The target is a RimI-like enzyme from Hydrotalea, annotated as an acetylase of ribosomal protein S18. Its binding site spans helices, strands and the loops between them, and the binder is a helical miniprotein of 76 residues.

Target sequence: MQNNIALPELSLRPCTPADSQFFYELKKLVLFHYVQAIWGWDEQVQQQFHADNFHPNQTQIILWQAQPVGTIELLEDNEKIFISSLYIHPDYQNKKIGSFLVQQQIHKAKASGKKVALEVLRLNTRAQKLYSALGFVTIPNNDTIKLYMQNNCTS

Starting binder: MEELKKKLEKMNKEELKKLFSEVFLDFVEENIDVEEEDGDYEAFGLNDALMGMFFKFYRKGDLDKAAKLLLKMINF

All structures and binding effects here are computed, not measured, and reflect a model's judgment of the interface. Each round makes one substitution in the parent, the best binder so far.

What does p.Leu25Asp do? Leu25, in the binder's second helix, rests against target Leu123.

Prediction: The variant ranks far lower, and the model cannot place it reliably. A short, charged side chain is probably a poor partner for a leucine.

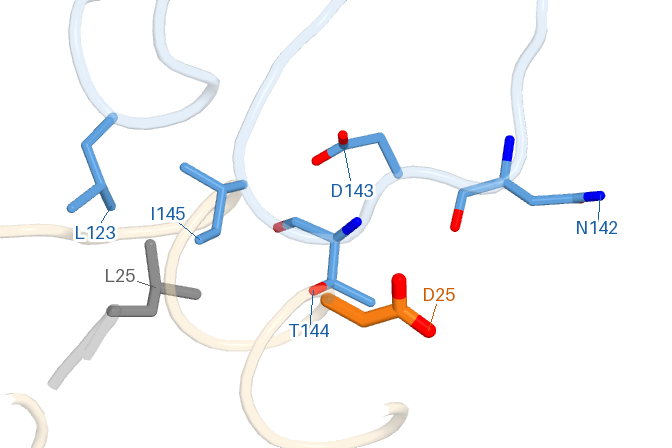
Close-up of p.Leu25Asp laid onto the parent's pose near target Leu123 and Ile145, with the old side chain gray, the new one orange and the target blue. Dashes in these pictures mark polar contacts in a single prediction; some don't hold up in repeat predictions, and the text doesn't count them.

How does p.Lys72Arg fare? Lys72, in the binder's fourth helix, lies against target Ile38.

Prediction: Binding is expected to be much worse, with no dependable pose. The charge is conserved, so arginine's broader tip may be the difficulty.

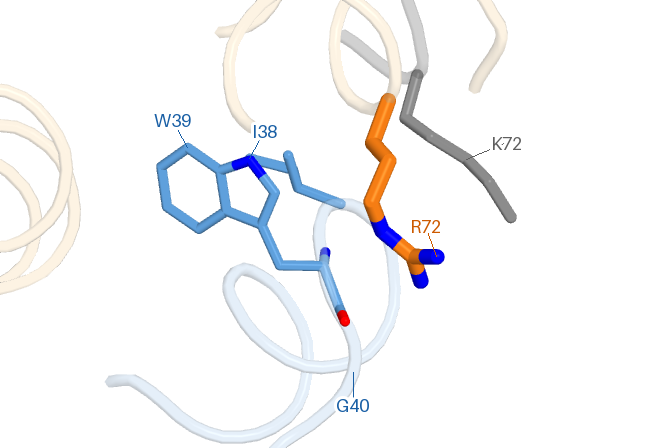
The p.Lys72Arg site with target Ile38 and Trp39.

What happens with p.Ala43Gly? The methyl group of Ala43, in the binder's third helix, meets target Leu121.

Prediction: Modelled binding is reduced. Glycine only grazes Leu121, and binder Phe27 loses touch with target Tyr34. Besides offering less surface, glycine may loosen the helix.

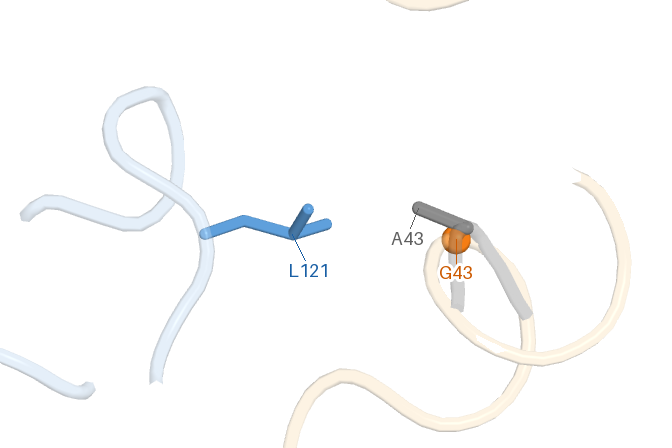
The p.Ala43Gly site beside target Leu121.

And p.Tyr41Phe, in the same helix? Binder Tyr41 sits against target Leu86, and the substitution removes only its hydroxyl.

Prediction: This variant ranks lower. The ring still meets Leu86 and also touches target Ser85, so the contacts do not explain the drop.

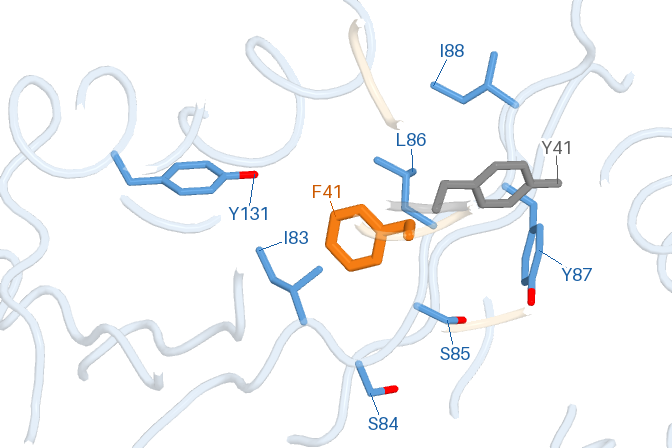
The p.Tyr41Phe site with target Ser85, Leu86 and Tyr87.

What comes of p.Glu29Leu? Glu29, in the binder's second helix, leans on target Leu123.

Prediction: The change is expected to be severely damaging, and no convincing pose emerges. Pairing two leucines looks natural, but glutamate may suit a partly exposed spot, where its stem can pack while its charge stays in water.

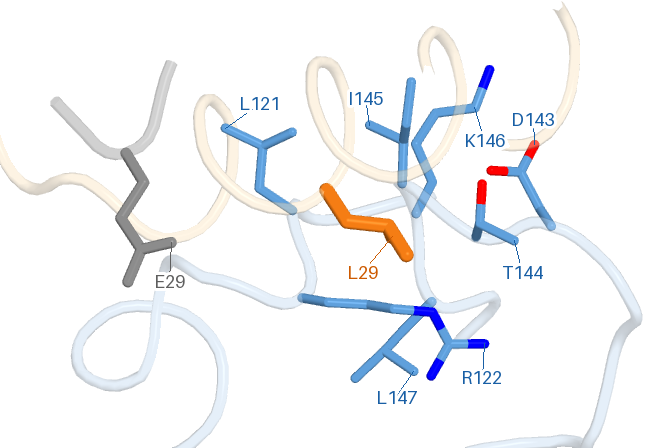
The p.Glu29Leu variant laid onto the parent's pose, near target Leu121, Arg122 and Lys146.

What is the effect of p.Asp38Glu? Asp38, in the binder loop before the third helix, touches target Gln93 and hydrogen-bonds to it.

Prediction: The variant is expected to bind better and becomes the parent. Glu38 gives up that hydrogen bond but contacts both Gln93 and target Ile88, probably thanks to its extra methylene. Elsewhere, binder Glu35 gains a salt bridge to target Arg126, while binder Ala43 slips off target Leu121.

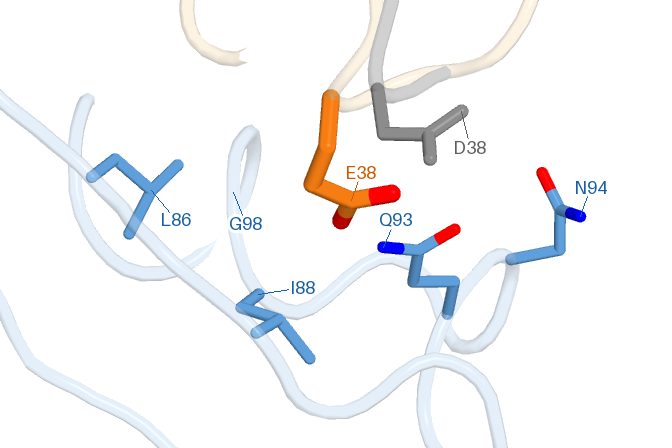
The p.Asp38Glu site with target Ile88, Gln93 and Asn94.

How does p.Lys72Arg behave in this parent? Binder Lys72 now touches target Trp39 as well as Ile38.

Prediction: It again ranks far lower, with no trustworthy pose. The same result in two backgrounds suggests that this hydrophobic patch suits lysine's slender chain.

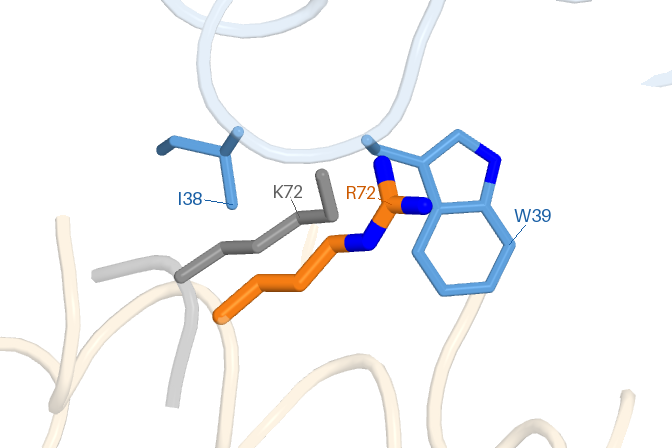
The p.Lys72Arg site in the Glu38 parent, with target Ile38 and Trp39.

What about p.Asn31Leu? Asn31, at the end of the binder's second helix, has a backbone hydrogen bond with target Tyr34.

Prediction: Modelled binding is sharply reduced, and the binder's position becomes uncertain. Leucine has the same backbone groups, so the contact alone gives no explanation. Asparagine may help the helix turn into the loop.

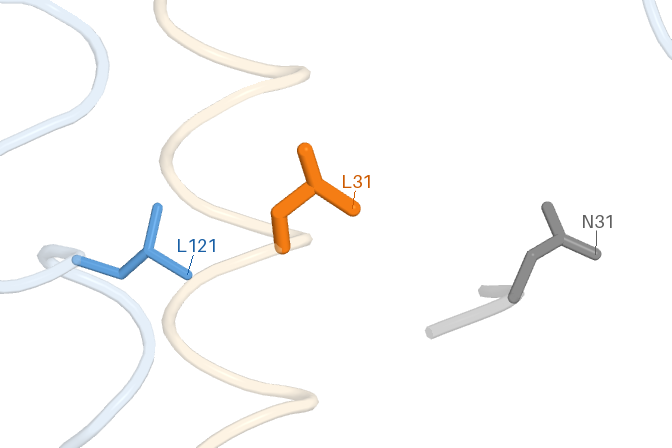
The p.Asn31Leu variant laid onto the parent's pose, with target Leu121.

Where does p.Phe44Leu land? Phe44, in the binder's third helix, covers target Glu119, Val120, Leu121 and Lys146.

Prediction: It is inferior by the score. Leucine keeps Leu121 and Lys146 but no longer reaches Glu119 or Val120, which suggests that these strands call for a broad ring.

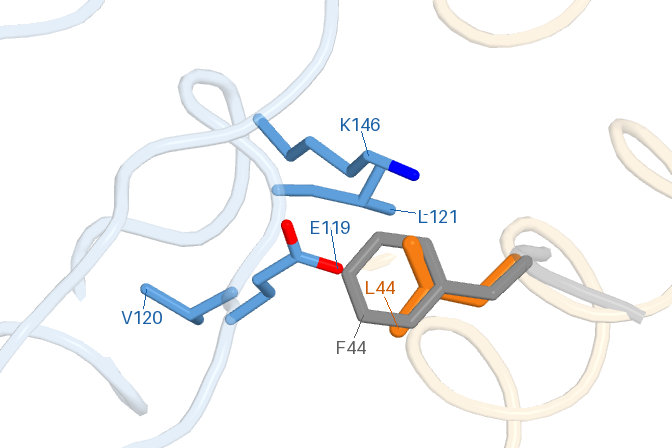
The p.Phe44Leu site with target Glu119, Val120, Leu121 and Lys146.

What follows from p.Glu42Leu? In the parent's third helix, Glu42 contacts target Val30 and hydrogen-bonds to target Gln93.

Prediction: Computed binding is improved, and the substitution is carried forward. Leu42 settles against target Tyr34, whose ring plausibly suits a nonpolar partner. The binder's loop also adjusts: Glu36 and Glu37 gain hydrogen bonds to target Asn94, and Glu37 another to the backbone of target Lys95, while Glu35 loses its salt bridge.

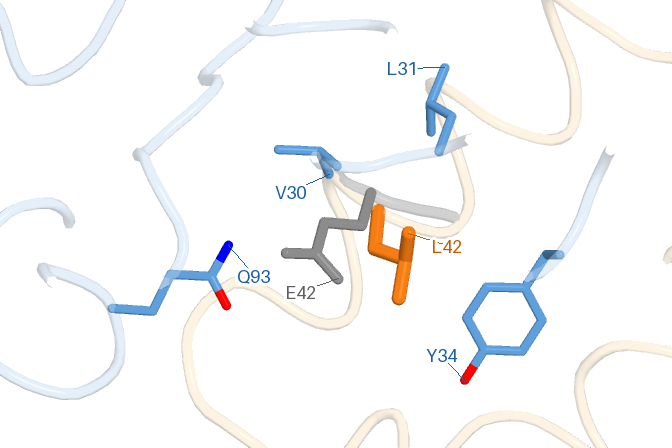
The p.Glu42Leu site with target Val30, Leu31, Tyr34 and Gln93.

How does p.Lys68Gln compare? Lys68, in the binder's fourth helix, runs along target Trp39.

Prediction: Modelled binding is essentially unchanged, and the parent stays. Glutamine touches Trp39 too, so the positive charge seems dispensable.

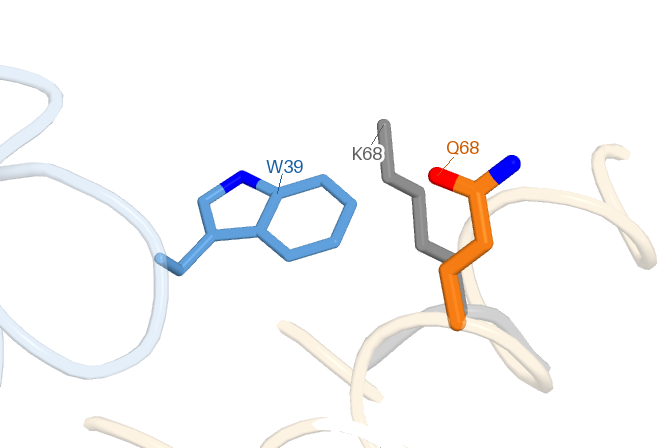
The p.Lys68Gln site beside target Trp39.

What does the model make of p.Ile32Glu? Ile32, in the binder's central loop, presses on target Tyr34.

Prediction: The variant is expected to bind far worse. Glu32 finds no lasting partner, and binder Val34 and Glu35 lose their backbone hydrogen bonds to target Asn124 and Arg126, respectively. Isoleucine probably anchors the loop so that those bonds can form.

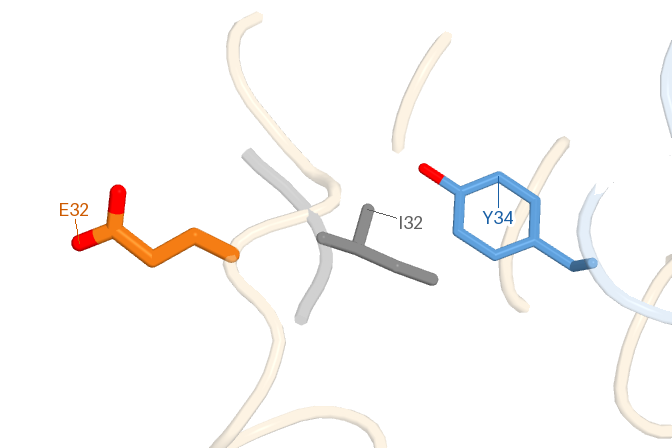
The p.Ile32Glu site beside target Tyr34.

What happens with p.Asp48Glu? Asp48, in the binder's third helix, has no consistent contact with the target.

Prediction: The variant ranks about level with the parent and is not kept. Glu48 reaches target Asn53 with a hydrogen bond, but binder Asp40 loses its bond to the backbone of target Leu121. The two may cancel out.

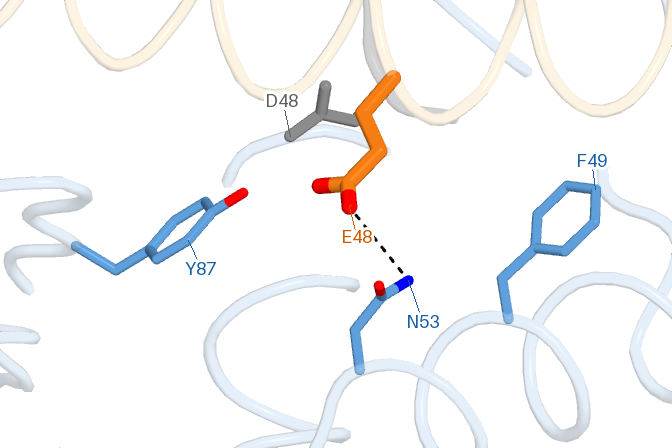
The p.Asp48Glu site with target Phe49, Asn53 and Tyr87.

And its neighbor, p.Ala49Val? Binder Ala49 only brushes target Val35, Gln46 and Phe49.

Prediction: The substitution is expected to be advantageous and joins the parent. Valine makes firm contact with Val35, probably filling space that alanine leaves open.

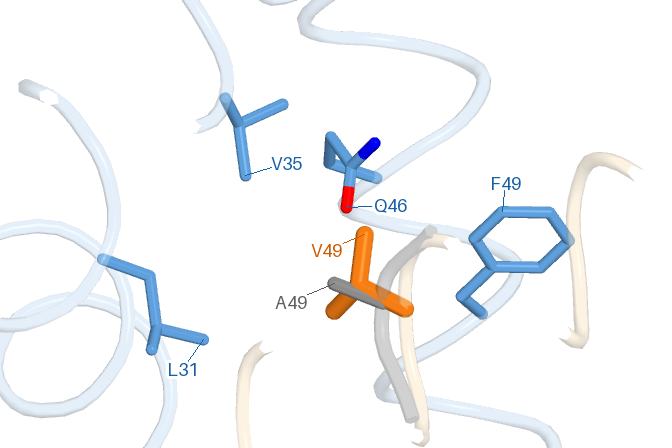
The p.Ala49Val site with target Leu31, Val35, Gln46 and Phe49.

What does p.Lys18Ala do? Lys18, in the binder's second helix, makes glancing contact with target Thr144.

Prediction: It appears tolerated, with no clear gain, so the parent stands. Neither Ala18 nor binder Ser21 keeps contact with Thr144, suggesting that this edge of the site contributes little.

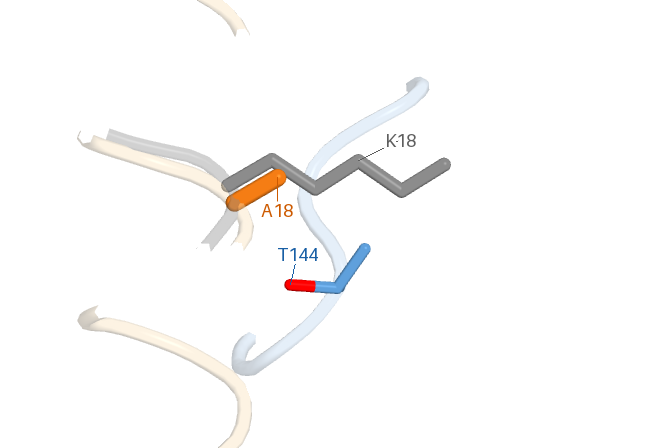
The p.Lys18Ala site beside target Thr144.

How does p.Glu37Gln fare? Glu37, in the binder's central loop, touches target Asn94 and Lys96. It hydrogen-bonds to Asn94 through its own backbone, and to the target backbone at Lys95 and Lys96.

Prediction: Computed binding is about the same, and Glu37 is retained. Glutamine instead meets target Gly98, Leu130 and Tyr131, with hydrogen bonds to Tyr131 and the Ser99 backbone, while binder Leu46 loses target Leu31. One polar network seems to stand in for another.

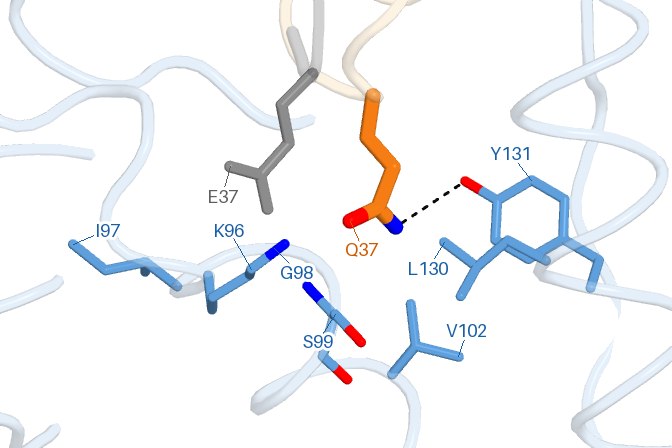
The p.Glu37Gln site with target Lys96, Gly98, Ser99, Leu130 and Tyr131.

The best design overall combines p.Asp38Glu, p.Glu42Leu and p.Ala49Val. It ranks far above the starting binder, and its predicted interface is confident.

Final binder: MEELKKKLEKMNKEELKKLFSEVFLDFVEENIDVEEEEGDYLAFGLNDVLMGMFFKFYRKGDLDKAAKLLLKMINF

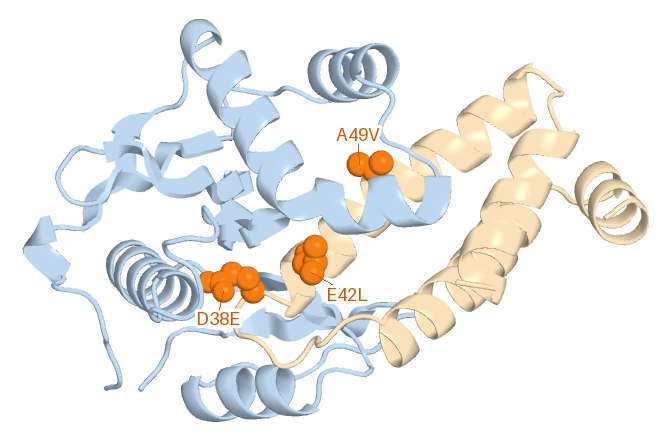
The final complex, with the target pale blue, the binder pale orange and the side chains that differ from the start as orange spheres.

For this target, the predictions favor well-fitted nonpolar side chains along the helix bearing its Tyr34 and Val35: binder Ile32 and Leu42 on the tyrosine, and Val49 on the valine. Against the target's strands, they prefer Tyr41 with its hydroxyl, Ala43 over glycine and the full ring of Phe44. Target Leu123 is best served by binder Leu25 and Glu29, and target Ile38 and Trp39 by binder Lys72.

In and beside the binder's loop, the predictions favor Asn31 and a glutamate at position 38, long enough to reach target Ile88. Binder positions 18, 37, 48 and 68 each tolerate the one alternative tried. They argue against acids at binder positions 25 and 32, leucine at 29, 31 and 44, and arginine at 72. Added hydrophobicity and conservative swaps can each go either way, so both need judging against the particular patch of target they face.